Substitutions in a nanobody directed at the CS domain of human SHQ1

An aspartate on a strand, flanked by a phenylalanine and a valine, is the most distinctive residue of this site on the CS domain of human protein SHQ1 homolog. All structures here are computed, and each effect on binding is a prediction drawn from the modelled interface rather than a measurement.

Target sequence: MLTPAFDLSQDPDFLTIAIRVPYARVSEFDVYFEGSDFKFYAKPYFLRLTLPGRIVENGSEQGSYDADKGIFTIRLPKETPGQHFEGLN

Starting nanobody (VHH): EVQLVESGGGLVQPGGSLRLSCAASGFTFRVGDRIGWVRRAPGKGEELVAYILRLLGETDYADSVKGRFTISADISKNTAYLQMNSLRVEDTAVYYCAKVSPYDKNEYDHWGQGTLVTVSS

Modelled complex:
């Protein structure tokens, strides 16, 4: 298992997680999140994060993979809109 | 109690249409899950006919149903759907809703009794 490089960013309502996973297949991505727990698996990469605030699954989630850059990006709604997540970078 | 309830099956003539529904109870479909439809015909094993990964907008279909079947999911209703058009006799099977493995598309879990689709003149 390899830990991929990643970056966290936010706006008032969303947390964005960008994960560098070159040559990964989107059909093999396994993504799980609940509360402040986030897991991503795409062989051989595994990433587990404890987020600085809670996220919710409400249908506004967005994900994409840029194959040219090898970057998976996921945008997750905050459980409390407007909450500032501390310590992201 | 965790269960999947498939519905919408029935008897239809060739060329007809049906819409199957899969309602989950006791658990929630996650937007990161691959939800699919698997069918079992008499004398055959299970065939994954379609799946959807809502988070990425990814869908895939068996070659035998491509262009005729459309899968969708409404996570807010905890429900997945299969729109079946231009039905053929060979589509006759019991259809199951399932969670599909990202690593082996022949590996899936289903918890319901399925819904019978019969295509006959």
């Amino acid at each position: 298992m390899l830990t991929p490089a990643f970056d966290l960013s936010q706006d008032p309502d969303f947390l964005t997680i960008a994960i560098r996973v070159p040559y990964a297949r989107v059909s093999e991505f396994d993504v799980y999140f609940e509360g402040s727990d986030f897991k991503f698996y795409a062989k051989p990469y595994f990433l587990r994060l404890t987020l600085p605030g809670r996220i919710v699954e409400n249908g506004s989630e967005q994900g994409s993979y840029d194959a040219d850059k090898g970057i998976f990006t996921i945008r997750l709604p905050k459980e409390t809109p407007g909450q500032h997540f501390e310590g992201l970078n | 109690e965790v269960q999947l309830v498939e519905s919408g099956g029935g008897l239809v003539q060739p060329g007809g249409s049906l819409r199957l529904s899969c309602a989950a109870s006791g658990f929630t479909f996650r937007v990161g899950d691959r939800i699919g439809w698997v069918r079992r015909a008499p004398g055959k094993g299970e065939e994954l006919v379609a799946y959807i990964l809502r988070l990425l907008g990814e869908t895939d279909y068996a070659d035998s149903v491509k262009g005729r079947f459309t899968i969708s999911a409404d996570i807010s209703k905890n429900t997945a759907y299969l729109q079946m058009n231009s039905l053929r006799v060979e589509d006759t099977a019991v259809y199951y809703c399932a969670k599909v493995s990202p690593y082996d598309k022949n590996e899936y879990d289903h918890w319901g009794q399925g819904t019978l689709v019969t295509v006959s003149s």

Residues are numbered sequentially along each chain, not by an antibody scheme. Each step modifies the parent sequence, meaning the best design so far, and is compared with it.

Step 1. Glu58Arg reverses the charge of a CDR2 residue that rests against target Val26. Predicted binding is reduced, and the parent sequence stays. The variant cannot be placed reliably on the target, so contacts offer no explanation.

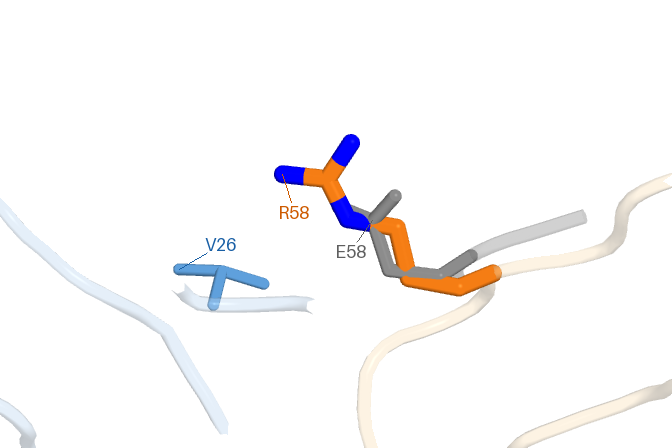
Glu58Arg beside target Val26, with the old side chain in gray, the new one in orange and the target in blue. In every panel, a dashed line is a polar contact in that particular model; only those that persist from model to model count as bonds in the text.

Step 2. Arg30Leu and Val31Ile in CDR1 accompany Tyr103Phe in CDR3. Binder Arg30 hydrogen-bonds to the target Phe33 backbone and forms salt bridges with Glu34 and Glu57; binder Val31 contacts target Phe33, Glu57 and Glu61; Tyr103 meets target Glu28 and Tyr41. The set gives a predicted loss and is dropped. The pose is uncertain, and no single substitution can be blamed.

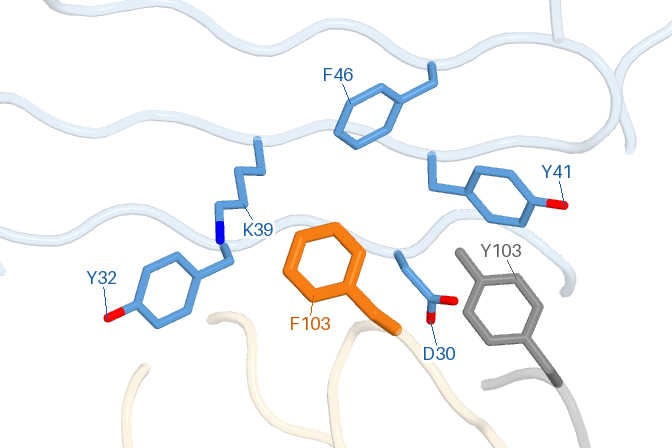
Tyr103Phe with target Asp30, Tyr32 and Tyr41, the old binder superposed on the new pose.

Step 3. Arg30Tyr replaces the same arginine, alongside Tyr51Leu and Leu55Met in CDR2. Tyr51 grazes target Ser27, while Leu55 lies against target Val31, Gly63 and Ile74 and pairs its backbone with Gly63. The modelled interaction gets weaker, and none is kept. No dependable pose emerges to separate their effects.

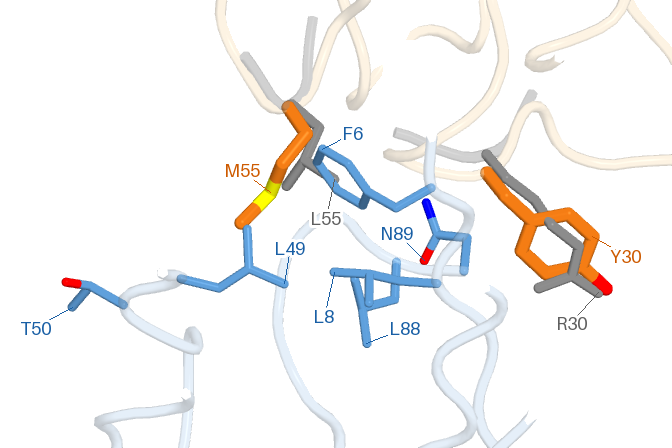
Leu55Met and Arg30Tyr with target Phe6, Leu8, Leu49 and Leu88, the old binder superposed on the new pose.

Step 4. Gly32Thr, Glu58Leu and Tyr103Phe alter one residue in each CDR. Gly32 only brushes target Val31 and Glu57, Glu58 touches target Val26, and Tyr103 contacts target Tyr41 and Glu28, hydrogen-bonding to the latter's backbone. The predicted gain is large, and all three enter the parent sequence. Thr32 packs against target Val31 and Phe33, and Leu58 against target Ser27. Phe103 makes a backbone hydrogen bond to target Asp30 and meets a broad patch including Tyr32, Tyr41 and Phe46, while binder Arg34 gains a salt bridge to Asp30. Added nonpolar contact plausibly helps, but the credit belongs to the group.

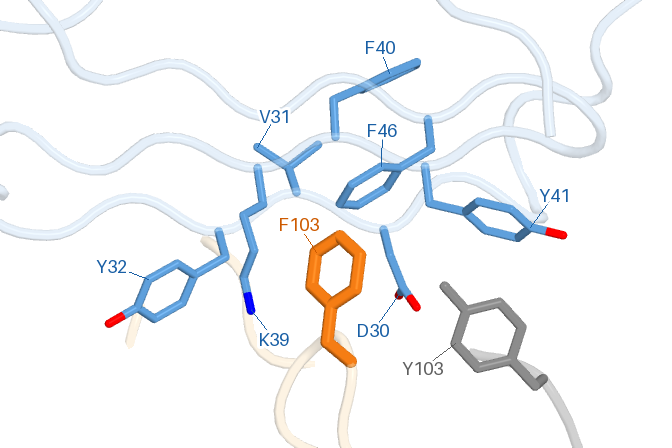
Tyr103Phe with target Asp30, Tyr32, Tyr41 and Phe46, the old binder superposed on the new pose.

Step 5. Lys105Arg changes a CDR3 residue with no persistent target contact. Predicted binding is essentially unchanged, so lysine stays. The arginine bonds to the backbone of target Ser27 and Glu28 and forms a salt bridge with Asp30, but binder Phe103 loses target Val31 and Phe46, which may offset this.

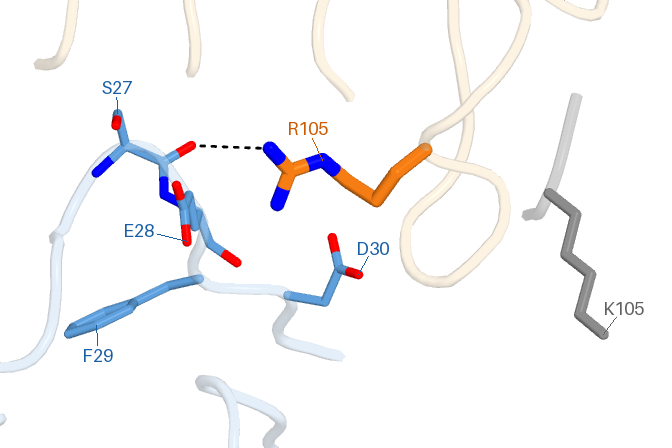
Lys105Arg with target Ser27, Glu28 and Asp30, the old binder superposed on the new pose.

Step 6. Leu56Ile moves the branch point of a CDR2 side chain touching target Phe29, Gly63 and Phe72. The modelled interaction is about as strong as before, and leucine is retained. Isoleucine keeps the Gly63 and Phe72 contacts, suggesting that either aliphatic shape serves.

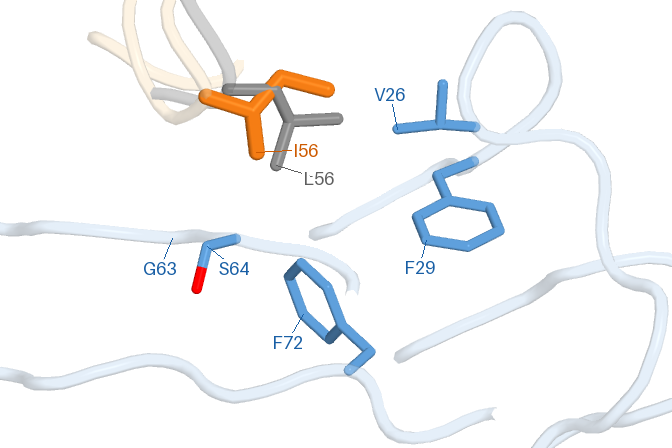
Leu56Ile with target Phe29, Gly63 and Phe72.

Step 7. Arg30Lys conserves the charge of the residue that bonds to the target Phe33 backbone and pairs with Glu57. The substitution is predicted to destabilize the complex and is discarded. Lysine scarcely reaches Glu57 and misses Phe33, so arginine's length and guanidinium group probably matter beyond charge alone.

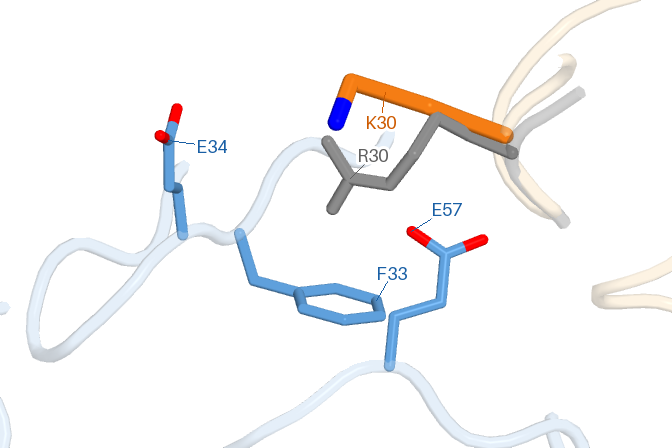
Arg30Lys with target Phe33, Glu34 and Glu57.

Step 8. Arg34Tyr replaces a CDR1 residue that hydrogen-bonds to the backbone of target Ser27 and Phe29 and forms a salt bridge with Asp30. Predicted binding is improved, and Tyr34 is carried forward. It bonds to the backbone of target Val26, Ser27 and Phe29 and lies against Ser27, whose backbone binder Lys105 now also engages. A ring that both packs and hydrogen-bonds appears to suit this loop enough to outweigh the lost salt bridge.

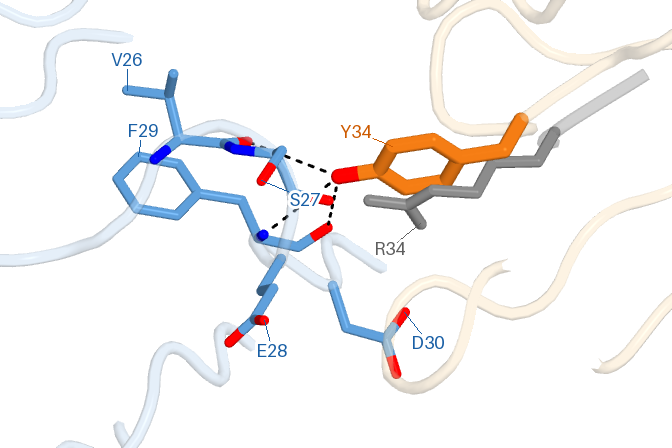
Arg34Tyr with target Val26, Ser27, Phe29 and Asp30.

Step 9. Pro102Asn exchanges the CDR3 proline that sits against target Asp30. A large predicted loss follows, and proline stays. No reliable pose is found; one possibility is that the rigid ring holds CDR3 in a shape that presents the neighbouring Phe103.

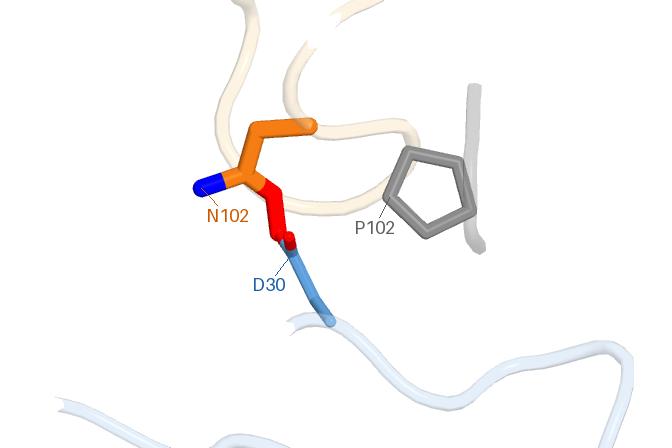
Pro102Asn with target Asp30, the old binder superposed on the new pose.

Step 10. Arg30Glu reverses the charge of the side chain engaging target Phe33 and Glu57. The modelled interface deteriorates sharply, leaving the parent sequence in place. The variant's placement is uncertain, but repulsion from Glu57 is a reasonable inference.

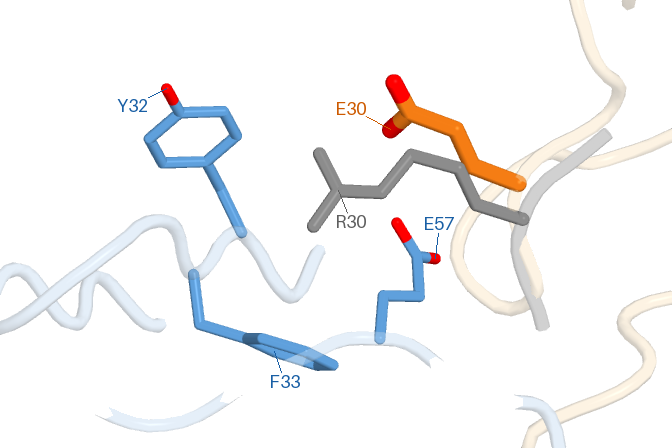
Arg30Glu with target Tyr32, Phe33 and Glu57.

Step 11. Phe103His alters the CDR3 ring that now rests on target Asp30 and Tyr41. The modelled interaction gets stronger, and His103 joins the parent sequence. Histidine preserves both contacts and adds a hydrogen bond to Asp30. A polar ring probably suits this acidic neighbour better than a hydrocarbon one.

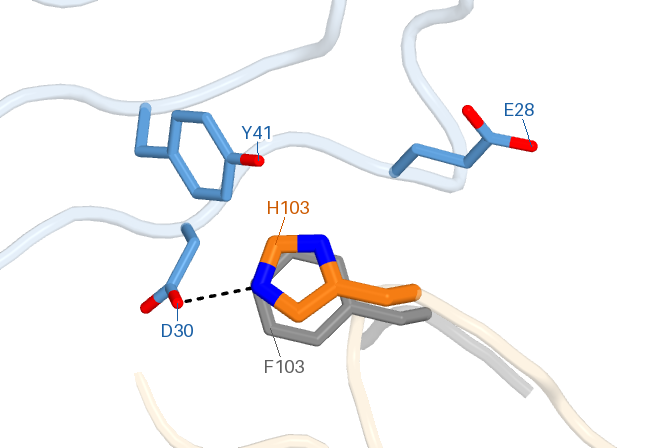
Phe103His with target Glu28, Asp30 and Tyr41.

Step 12. Tyr51Glu puts an acid at a CDR2 position that only grazes target Ser27. Predicted binding is greatly reduced, and tyrosine is kept. Glu51 makes no lasting contact, while binder Thr32 loses target Phe33 and binder Leu58 loses target Ser27. Direct contacts hardly explain so large an effect; Tyr51 may support the binding loops, or an acid may be unfavorable near this acidic surface.

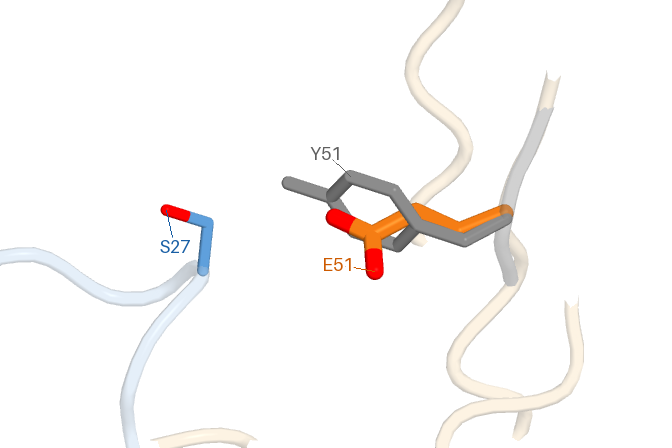
Tyr51Glu with target Ser27.

Step 13. Val31Asn, Tyr34Leu and Pro102His are made together. Binder Val31 has a backbone hydrogen bond to target Glu57, Tyr34 engages target Ser27 and Phe29, and Pro102 touches target Asp30. The combination is predicted to destabilize the complex greatly and is dropped. Without a trustworthy pose the cause is unresolved, although replacing the proline is also costly in step 9.

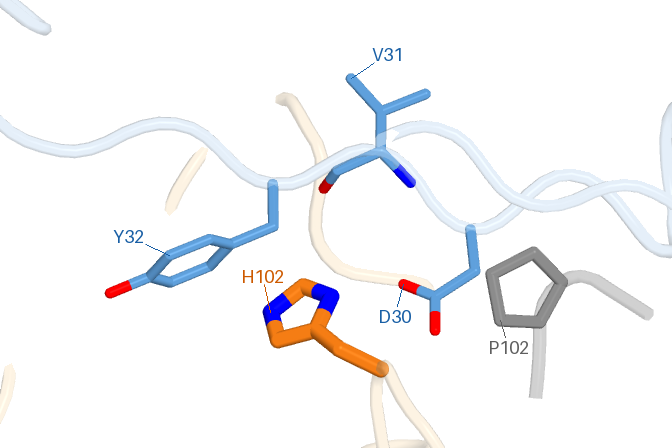
Pro102His with target Asp30, Val31 and Tyr32, the old binder superposed on the new pose.

Step 14. Arg30Met places a long, neutral side chain where arginine bonds to target Phe33 and Glu57. The result is a predicted loss, so arginine remains. Methionine still touches Glu57 but forms neither the salt bridge nor the hydrogen bond, suggesting that packing alone is insufficient.

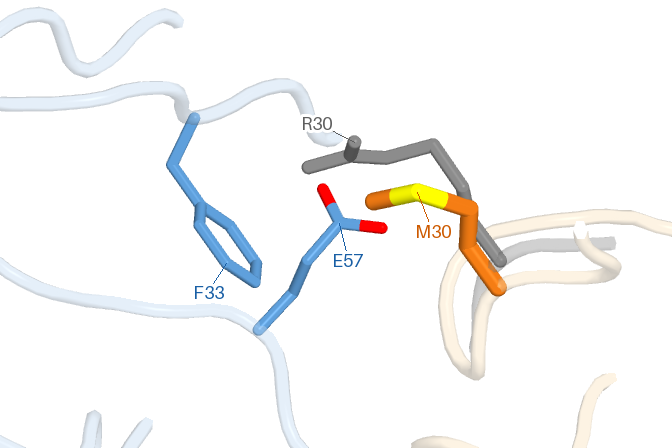
Arg30Met with target Phe33 and Glu57.

Step 15. Tyr34Arg, His103Tyr and Lys105Arg are combined. Tyr34 engages target Ser27 and Phe29, His103 contacts target Asp30 and Tyr41, and Lys105 bonds to the target Ser27 backbone. The modelled interaction gets much weaker, and the set is discarded. Binder Arg34 and Tyr103 keep the hydrogen bonds at their positions but lose the packing, and Arg105 merely brushes Ser27. Looser packing may be responsible, though the three effects are not separated here.

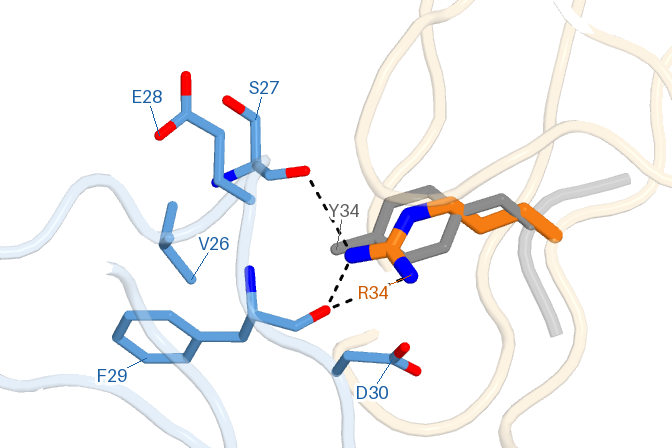
Tyr34Arg with target Ser27, Phe29 and Asp30.

Step 16. Val31Tyr enlarges the CDR1 residue whose backbone bonds to target Glu57. The modelled interface deteriorates, and valine stays. Tyrosine touches target Gly59 instead, while binder Thr32 loses target Phe33 and binder Leu55 loses its backbone pairing with target Gly63. The bulky ring may displace its neighbours.

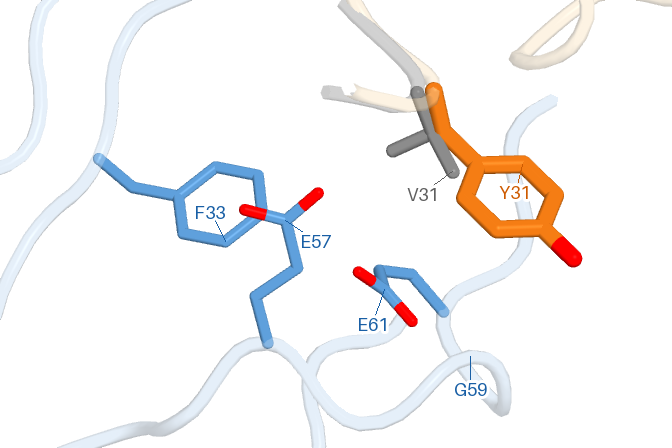
Val31Tyr with target Phe33, Glu57, Gly59 and Glu61.

Step 17. Tyr34Arg, on its own, replaces the ring that packs against and bonds to target Ser27 and Phe29. The predicted loss is large, and tyrosine is retained. Arginine bonds to the backbone of target Val26, Ser27 and Phe29 without the packing, and binder His103 loses target Asp30. As in step 8, hydrogen bonds alone seem not to replace the ring, and this substitution could account for much of step 15.

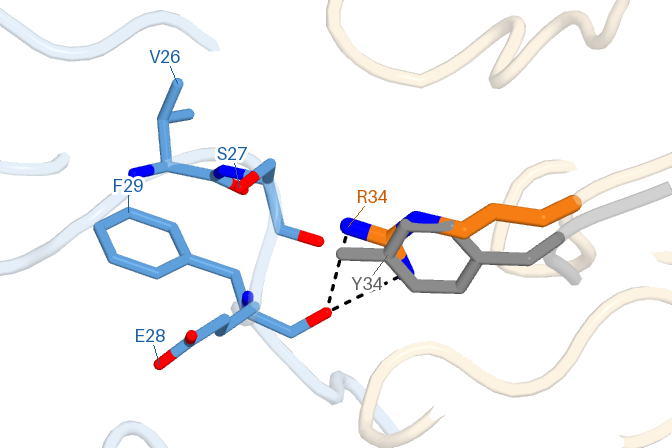
Tyr34Arg with target Val26, Ser27, Glu28 and Phe29.

The best design is that of step 11, which differs from the start by Gly32Thr, Arg34Tyr, Glu58Leu and Tyr103His. Its predicted binding is greatly improved, and its interface is modelled with confidence.

Final sequence: EVQLVESGGGLVQPGGSLRLSCAASGFTFRVTDYIGWVRRAPGKGEELVAYILRLLGLTDYADSVKGRFTISADISKNTAYLQMNSLRVEDTAVYYCAKVSPHDKNEYDHWGQGTLVTVSS

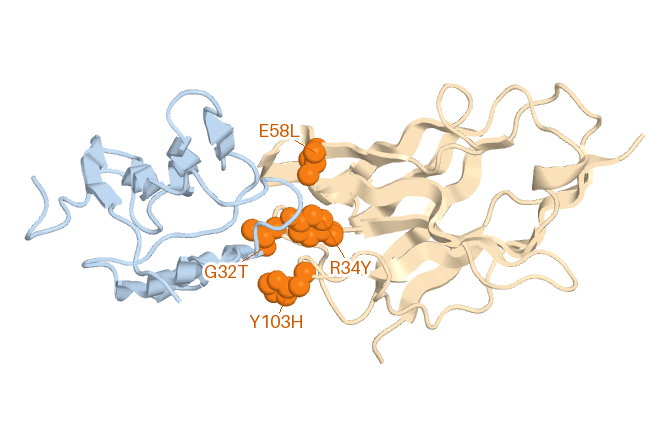
The final complex, with the target in pale blue, the binder in pale orange and side chains that differ from the start as orange spheres.

The predictions favor a binder that combines hydrogen bonding with close packing: arginine at position 30 for target Glu57 and the Phe33 backbone, tyrosine at 34 for the target loop from Ser27 to Phe29, and proline at 102 followed by histidine at 103 for target Asp30, with the histidine also against Tyr41. Aliphatic residues at 55 and 56 cover the patch around target Gly63, Phe72 and Ile74, with leucine and isoleucine comparable at 56. Binder Thr32 and Leu58 supply further packing, although their benefit is seen only as part of a group. The predictions disfavor acids at binder positions 30 and 51, lysine or methionine at 30, a bulky ring at 31, arginine at 34 and replacement of Pro102. Despite the site's acidity, an additional salt bridge does not by itself ensure a predicted gain.